Researcher: The target is a DUF5133 domain-containing protein from an unclassified Streptomyces, possibly just one domain of it: MLHPTPGDLRAALSCYADAVIEDERHSTPDTVRRREDTAYTLCVMTGVNEVRQALHTADTLLRTGAPKVTTLPKGGRRSAPTRPKRTDTAAV

The starting design is an 87-residue minibinder: SELLTALYYKFEYKLYLAILESDSEEEALENMEKAREEFMAKYSDHFEAIMKEPGGRRKIKDLFESVMKIMRAEISSILEEKAAANN

Computed backbone of the complex, before any changes:
Amino acid sequence: MLHPTPGDLRAALSCYADAVIEDERHSTPDTVRRREDTAYTLCVMTGVNEVRQALHTADTLLRTGAPKVTTLPKGGRRSAPTRPKRTDTAAV
Amino acid sequence: SELLTALYYKFEYKLYLAILESDSEEEALENMEKAREEFMAKYSDHFEAIMKEPGGRRKIKDLFESVMKIMRAEISSILEEKAAANN
């Protein structure tokens, strides 16, 4: 499995955002499918099972300047014991 | 709302591209302001719809302020990444 670069991650977020905007504006079977496909891509890239967690993980990676691309460091899916409480845009 | 979240990431990406096309922090800041104006124009219908909701104007203001602040802080690292990729 390839490591997402920060640029790849940003592009994937943008694609997901496009899909959400179209689906929210005018929902069709095609917009629903594209929203699901782009959400799946984010989940794969971030190593989580849910898009809300994928967004949080992606945001954390980009904000820390994730200078290191980690190779398959998780043989199993990560179930972090970290408190799942996140603040809004004013990250602490 | 999911629409605001999506606009947040789209704006972040537009600012990212604006920084990538810049050769200095000063140029990046100018390109980011231009990108902000372009983004407001491009999604004006979406912003107008949000402004009709309670608290919508504040949410839009917070979006622009937050993303600009975050991306200003990342200018140096993005420009360094660009320089390394050109090697």
């Amino acid at each position: 499995m390839l490591h997402p670069t920060p640029g790849d991650l940003r592009a994937a977020l943008s694609c997901y955002a496009d899909a959400v905007i179209e689906d929210e504006r005018h929902s069709t079977p095609d917009t629903v499918r594209r929203r699901e496909d782009t959400a799946y891509t984010l989940c794969v890239m971030t190593g989580v099972n849910e898009v809300r967690q994928a967004l949080h993980t992606a945001d954390t990676l980009l904000r820390t300047g994730a200078p290191k691309v980690t190779t398959l460091p998780k043989g199993g899916r990560r179930s972090a014991p970290t408190r799942p409480k996140r603040t809004d845009t004013a990250a602490v | 709302s999911e629409l605001l979240t999506a606009l947040y990431y789209k704006f972040e990406y537009k600012l990212y591209l604006a920084i990538l096309e810049s050769d200095s922090e000063e140029e990046a800041l100018e390109n980011m302001e231009k990108a902000r104006e372009e983004f407001m124009a491009k999604y004006s219908d979406h912003f107008e719809a949000i402004m009709k909701e309670p608290g919508g104007r504040r949410k839009i203001k917070d979006l622009f302020e937050s993303v600009m602040k975050i991306m200003r802080a990342e200018i140096s690292s993005i420009l360094e990444e660009k320089a390394a990729a050109n090697n």

Where do they meet?

Modeller: On a helical face of the target, mostly through the binder's first helix. Binder L3, A6 and Y9 cover a hydrophobic strip of target L13, A17, V20, I21 and L55. Around it lie charged target residues, including R10, D18, E24, R35 and D59. Every structure and change in binding here comes from computation, not measurement.

Researcher: What does the first step, K10E/Y43F, do?

Modeller: Binder K10, in helix 1, hydrogen-bonds to target S14, rests against A17 and forms a salt bridge with D18. Binder Y43, in a loop, grazes target D18 and I21. Computed binding goes down, and the pair is dropped. F43 meets target I21 and E10 keeps the hydrogen bond, but its carboxylate sits near target D18. Repulsion is a likely cause, though the mutations are not separated.

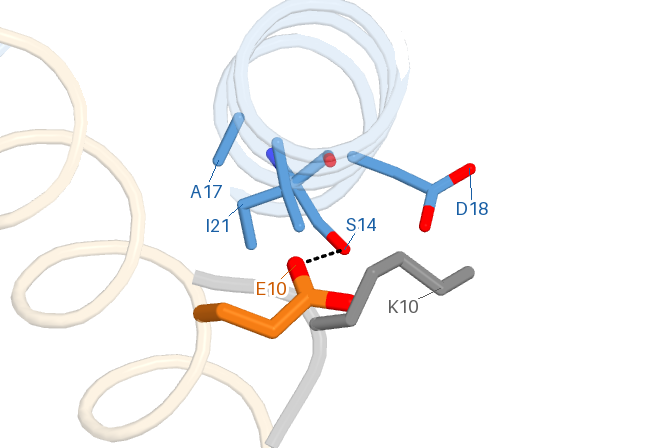
K10E beside target S14, A17, D18 and I21, with the old side chain in gray, the new one in orange and target residues in blue. Each close-up shows one of several predicted models, with close polar atoms joined by dashes; the description keeps to bonds found in a majority of the models.

Researcher: And K10L, at that same lysine?

Modeller: Predicted affinity is lower, so K10 stays. Leucine touches target D18 but makes neither the salt bridge nor the hydrogen bond to S14. Since a neutral replacement also does worse, the lysine's polar contacts probably matter in themselves.

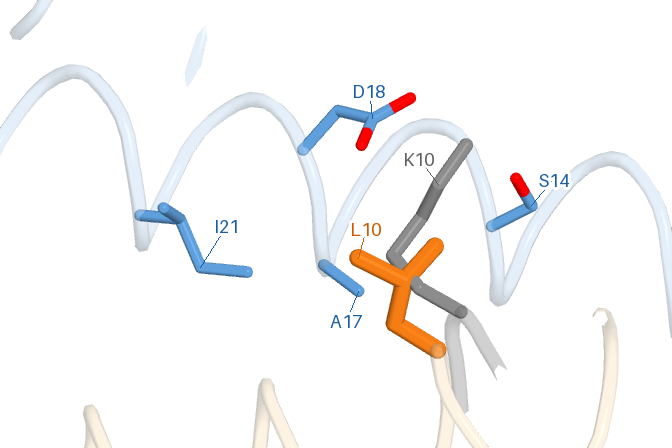
K10L with target S14, A17, D18 and I21.

Researcher: What about A6T?

Modeller: A6, in helix 1, nestles among target A17, V20 and I21. The mutation is predicted to impair binding severely and is discarded. No reliable pose emerges, so the new contacts are unknown. Plausibly, a branched, polar side chain cannot fit where the helices approach so closely.

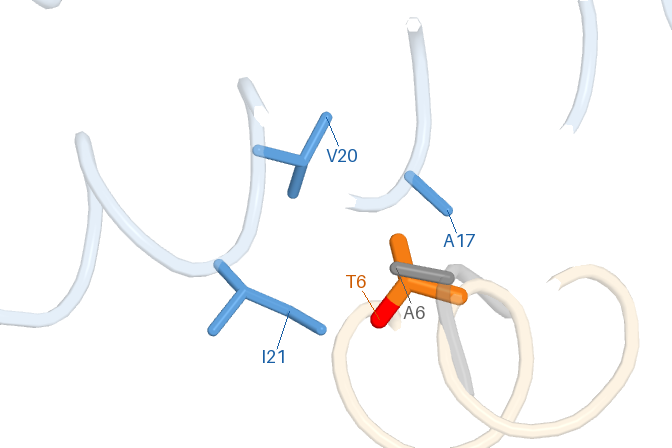
A6T with target A17, V20 and I21.

Researcher: How does its neighbour respond to L7F?

Modeller: L7 only brushes target I21. Computed binding is about unchanged, and leucine remains. Phenylalanine lies against I21, but the binder shifts and its K10 loses packing against target S14 and A17. The gains and losses may cancel.

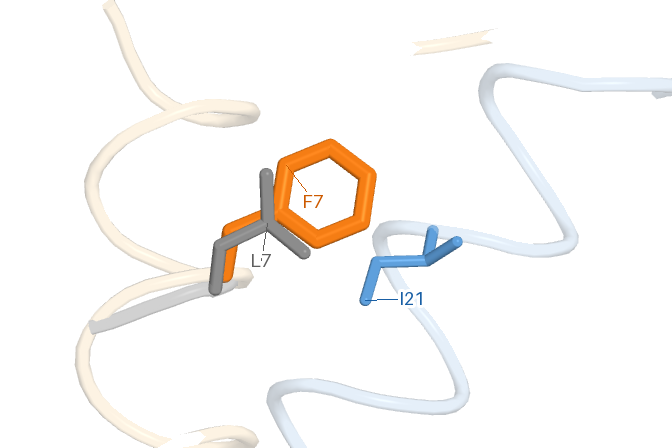
L7F next to target I21.

Researcher: What happens with E74K, in helix 4?

Modeller: E74 forms a salt bridge with target R10. The variant is predicted to bind more weakly and is set aside. Lysine makes only glancing contact with target L62 and R63, the pose moves, and binder E12 also loses its salt bridge to target R10. A positive charge seems poorly suited to this arginine's surroundings.

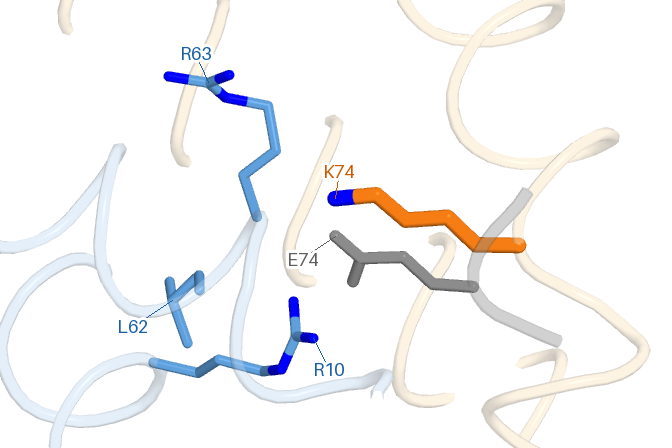
E74K among target R10, L62 and R63.

Researcher: And if that glutamate becomes glutamine, E74Q?

Modeller: Predicted affinity is higher, making this the best design so far. Glutamine replaces the salt bridge to target R10 with a hydrogen bond. A neutral amide may hold the arginine while paying less than a carboxylate to shed water.

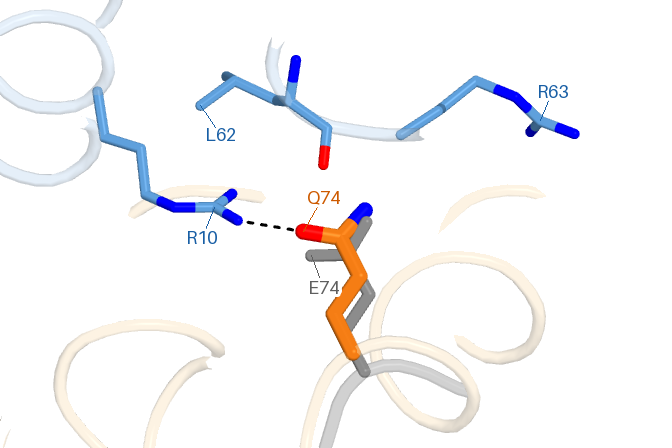
E74Q among target R10, L62 and R63.

Researcher: Building on that, what does E81K do?

Modeller: E81, further along helix 4, rests against target P6. The mutation is expected to hurt binding and is not kept. Lysine only skims target P6 and G65, so lost packing may be responsible.

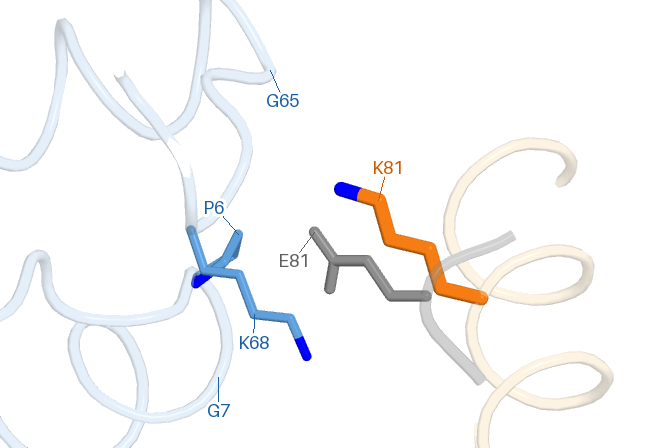
E81K with target P6, G7, G65 and K68.

Researcher: What about E2P, at the start of helix 1?

Modeller: E2 forms a salt bridge with target R35 but also lies near the negative target E24. Computed binding goes up, and P2 is carried forward. Proline has little contact with target V20, E24 or R35. Relief from repulsion may outweigh the lost bridge, and proline is generally comfortable in a helix's first turn.

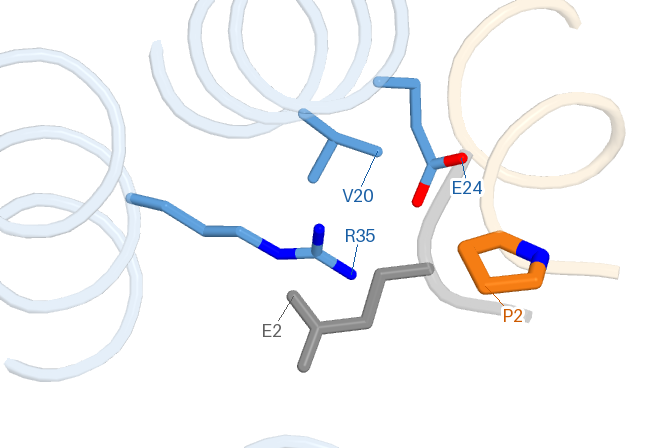
E2P near target V20, E24 and R35.

Researcher: How does K10N/E80W fare?

Modeller: K10 still engages target S14, A17 and D18, while binder E80, in helix 4, has no lasting contact. Predicted affinity is far lower, and both mutations are dropped. In a shifted pose, asparagine touches target A17 and I21 and hydrogen-bonds to D18, while W80 finds no steady partner. Losing the salt bridge fits the other K10 results, though the tryptophan could contribute.

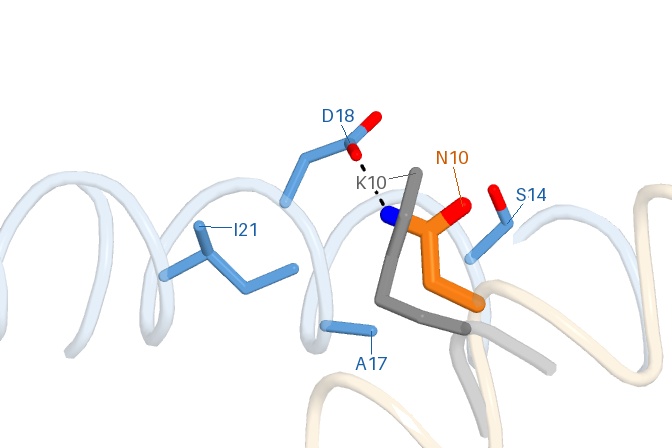
K10N with target S14, A17, D18 and I21.

Researcher: And P2W/Y9V?

Modeller: P2 hardly reaches the target. Y9 lies against target L13, L55 and D59, and hydrogen-bonds to D59. The pair is predicted to impair binding and is not adopted. The binder moves, with W2 against target Y16 and R52, and V9 against target L13 and A17. Valine lacks the tyrosine's reach and hydroxyl, a loss the tryptophan's contacts may not repay.

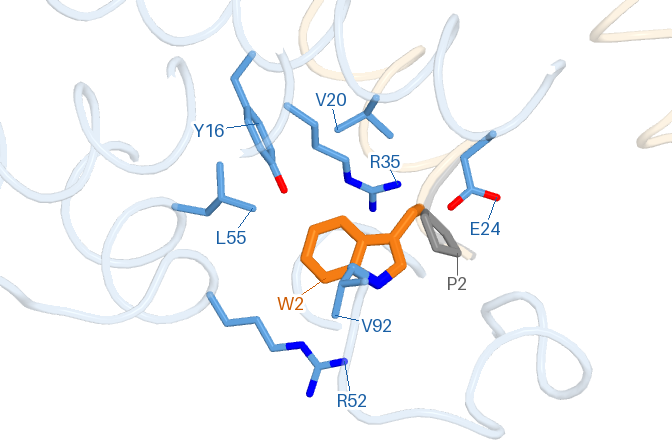
P2W with target residues including Y16, E24, R35 and R52, the old binder laid onto the new pose.

Researcher: What comes of Y8R/R36L?

Modeller: Y8, in helix 1, hydrogen-bonds to target R63. Binder R36, in helix 2, has no stable target contact. This variant is predicted to bind more tightly and becomes the best design so far. R8 forms a salt bridge with target D59, while L36 stays out of contact. As the pose adjusts, binder Y16 gains contact with target G7 and binder I70 leaves target R63. The new charge pair is the likeliest explanation, but neither mutation is tested alone.

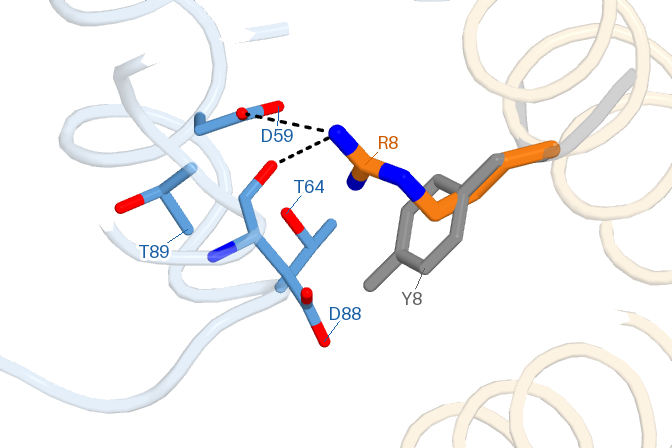
Y8R with target D59, T64, D88 and T89, the old binder superimposed on the new pose.

Researcher: What does K42P/H46S do?

Modeller: Loop residue K42 has no regular target partner. H46, in helix 3, leans on target I21 and hydrogen-bonds to target R25. The pair is predicted to improve binding, and both are kept. The new side chains scarcely touch the target, but binder L3 and Y43 now meet target I21, and binder D45 forms a salt bridge with target R25. Perhaps a stiffer loop and a smaller side chain let the neighbours settle in, though the credit cannot be divided.

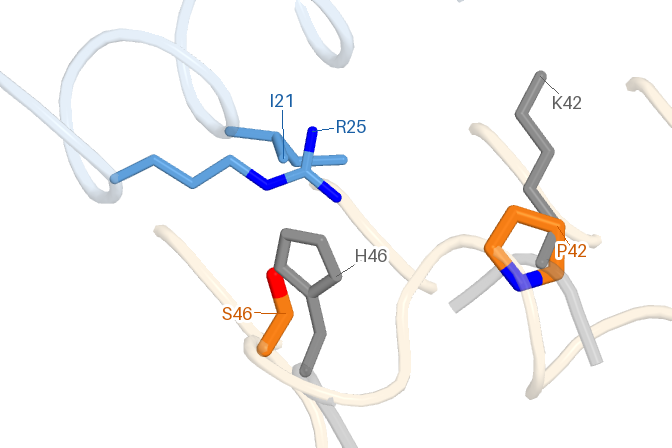
K42P and H46S near target I21 and R25.

Researcher: How about Y16Q/E81W?

Modeller: Binder Y16, in helix 1, covers target G7 and R10, and binder E81 now just grazes target P6. Computed binding goes down, so neither is retained. Q16 touches and hydrogen-bonds to target R10, while W81 lies over target P6 and G7. Those contacts don't explain the decline, though the tyrosine's broad ring may be hard to replace.

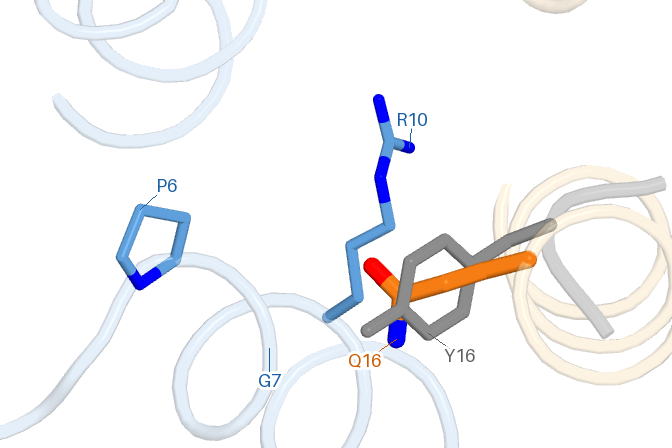
Y16Q with target P6, G7 and R10.

Researcher: And Y9F/M71E?

Modeller: Y9 spans target L13, L55 and D59, while M71, in helix 4, lies against target R10. Predicted affinity is lower, and the pair is discarded. Phenylalanine keeps the contacts with both leucines but loses D59, including the hydrogen bond. E71 trades packing for a salt bridge with target R10. Either the missing hydroxyl or the cost of burying a carboxylate could be responsible.

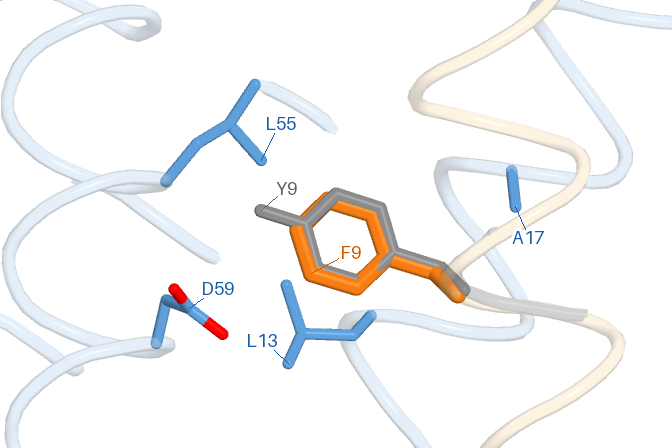
Y9F among target L13, A17, L55 and D59.

Researcher: What happens with Y9N/D45A?

Modeller: Y9 has those same contacts, and D45, in helix 3, pairs with target R25. Together the mutations are expected to hurt binding and are left out. Asparagine only skims target L13, A17 and L55, alanine loses the salt bridge, and binder M71 comes away from target R10. Both substitutions remove contacts, so both may contribute.

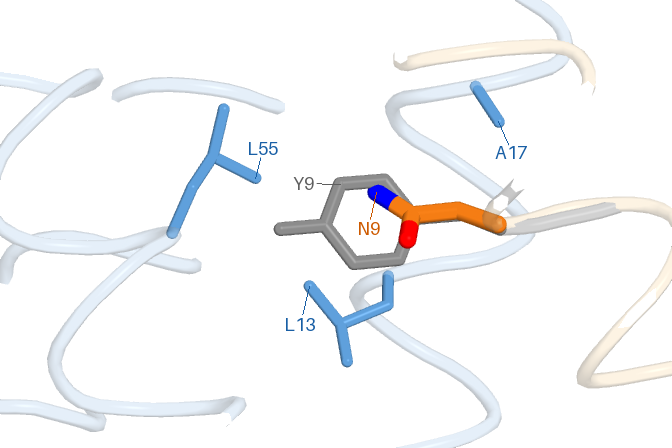
Y9N with target L13, A17 and L55, the old binder overlaid on the new pose.

Researcher: What does Y16R do by itself?

Modeller: It replaces the ring lying over target G7 and R10. The variant is predicted to bind more weakly, so tyrosine stays. Arginine still touches R10, but brings two positive charges together. Binder M71 loses its packing and Q74 its hydrogen bond with that residue, and binder Y13 loses contact with target A11. Repulsion probably unsettles the whole cluster.

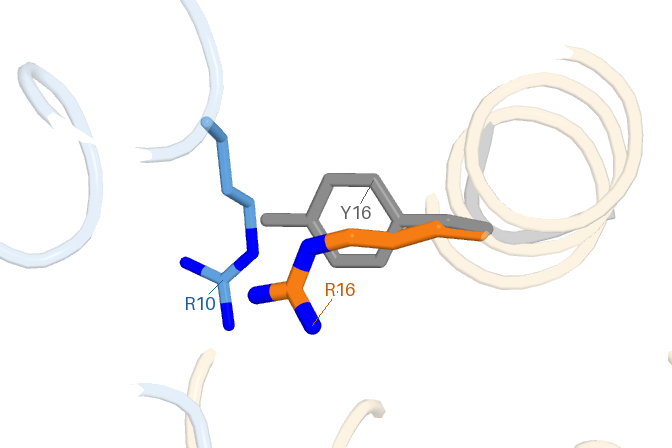
Y16R beside target R10, the old binder laid onto the new pose.

Researcher: And Y43I/D45Q?

Modeller: Y43 rests on target I21, and D45 bridges to target R25. Computed binding goes down, and the best design so far stands. Isoleucine makes no lasting contact, and glutamine hardly reaches R25. Binder K10 and F47 move against target I21, but K10 loses its hydrogen bond to target S14. As with D45A, the lost charge pair is a plausible cause, though not an isolated one.

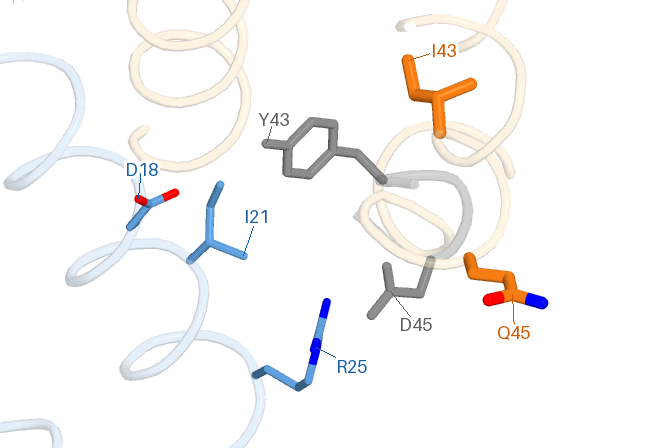
Y43I and D45Q with target D18, I21 and R25.

Researcher: How does Q74V fare?

Modeller: Q74 hydrogen-bonds to target R10 and to the backbone of target L62. Predicted affinity is about the same, and glutamine is retained. Valine only brushes those residues, so the hydrogen bonds seem to add little net benefit. The earlier predicted gain from E74Q may therefore owe more to removing the charge.

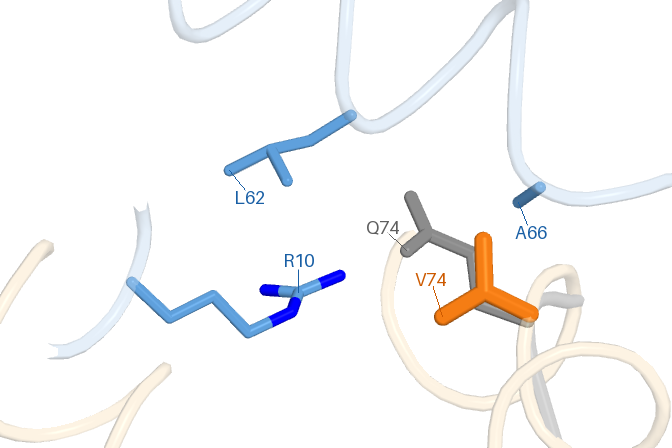
Q74V with target R10, L62 and A66, the old binder superimposed on the new pose.

Researcher: What about E12D/P42K?

Modeller: E12, in helix 1, now makes only slight contact with target R10, as does P42 with target R25. Computed binding goes down sharply, and the pair is rejected. D12 gains a salt bridge with R10, while K42 has no steady partner, so the contacts don't account for so large a fall. Losing the proline might loosen the loop, and aspartate is less favorable in a helix than glutamate.

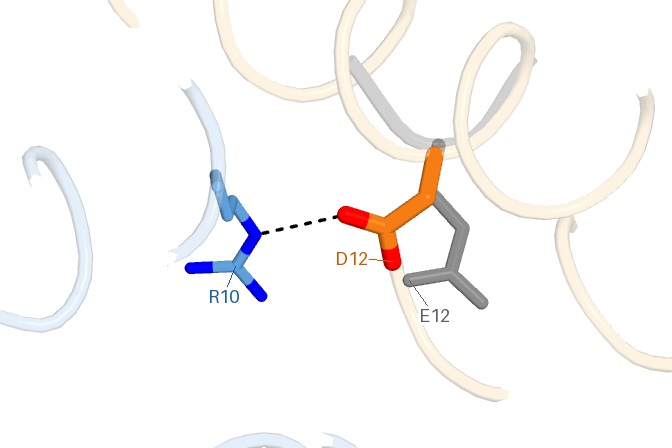
E12D beside target R10, the old binder overlaid on the new pose.

Researcher: Which design is best overall?

Modeller: The one carrying E2P/Y8R/R36L/K42P/H46S/E74Q. Its predicted affinity is far higher than the starting design's, and its interface is modelled with confidence. Its sequence is: SPLLTALRYKFEYKLYLAILESDSEEEALENMEKALEEFMAPYSDSFEAIMKEPGGRRKIKDLFESVMKIMRAQISSILEEKAAANN

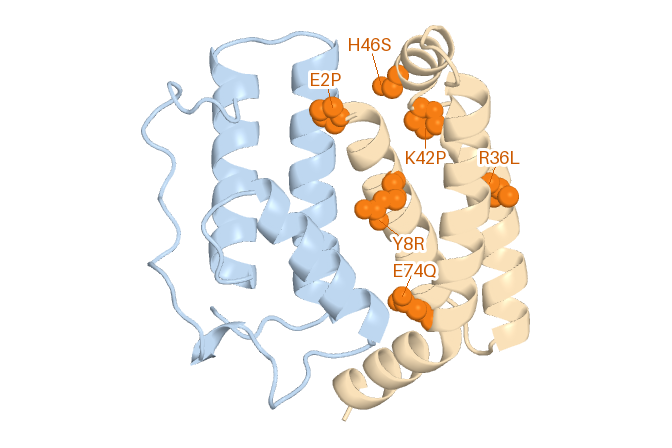
The final complex, with the target in pale blue, the binder in pale orange and side chains that differ from the start as orange spheres.

Researcher: So what does this target want from a binder?

Modeller: The predictions favor a helix fitted closely along the hydrophobic strip. That means a small alanine at binder position 6 against target A17, V20 and I21, and tyrosine at 9 reaching target L13, L55 and D59, although Y9 is only ever changed alongside another residue. Binder L3 and Y43 add cover for target I21. Complementary charges border the strip, with binder K10 facing target D18, binder R8 facing target D59, and binder D45 facing target R25.

Around target R10, they favor uncharged side chains: binder Y13, Y16 and M71, with glutamine or valine at 74. An extra salt bridge there is no guarantee of a predicted gain. At the edges, they favor proline at binder position 2, and P42 together with S46. They argue against threonine at 6, giving up the lysine at 10, placing acids beside target D18 or E24, and putting positive side chains at binder positions 16, 74 or 81.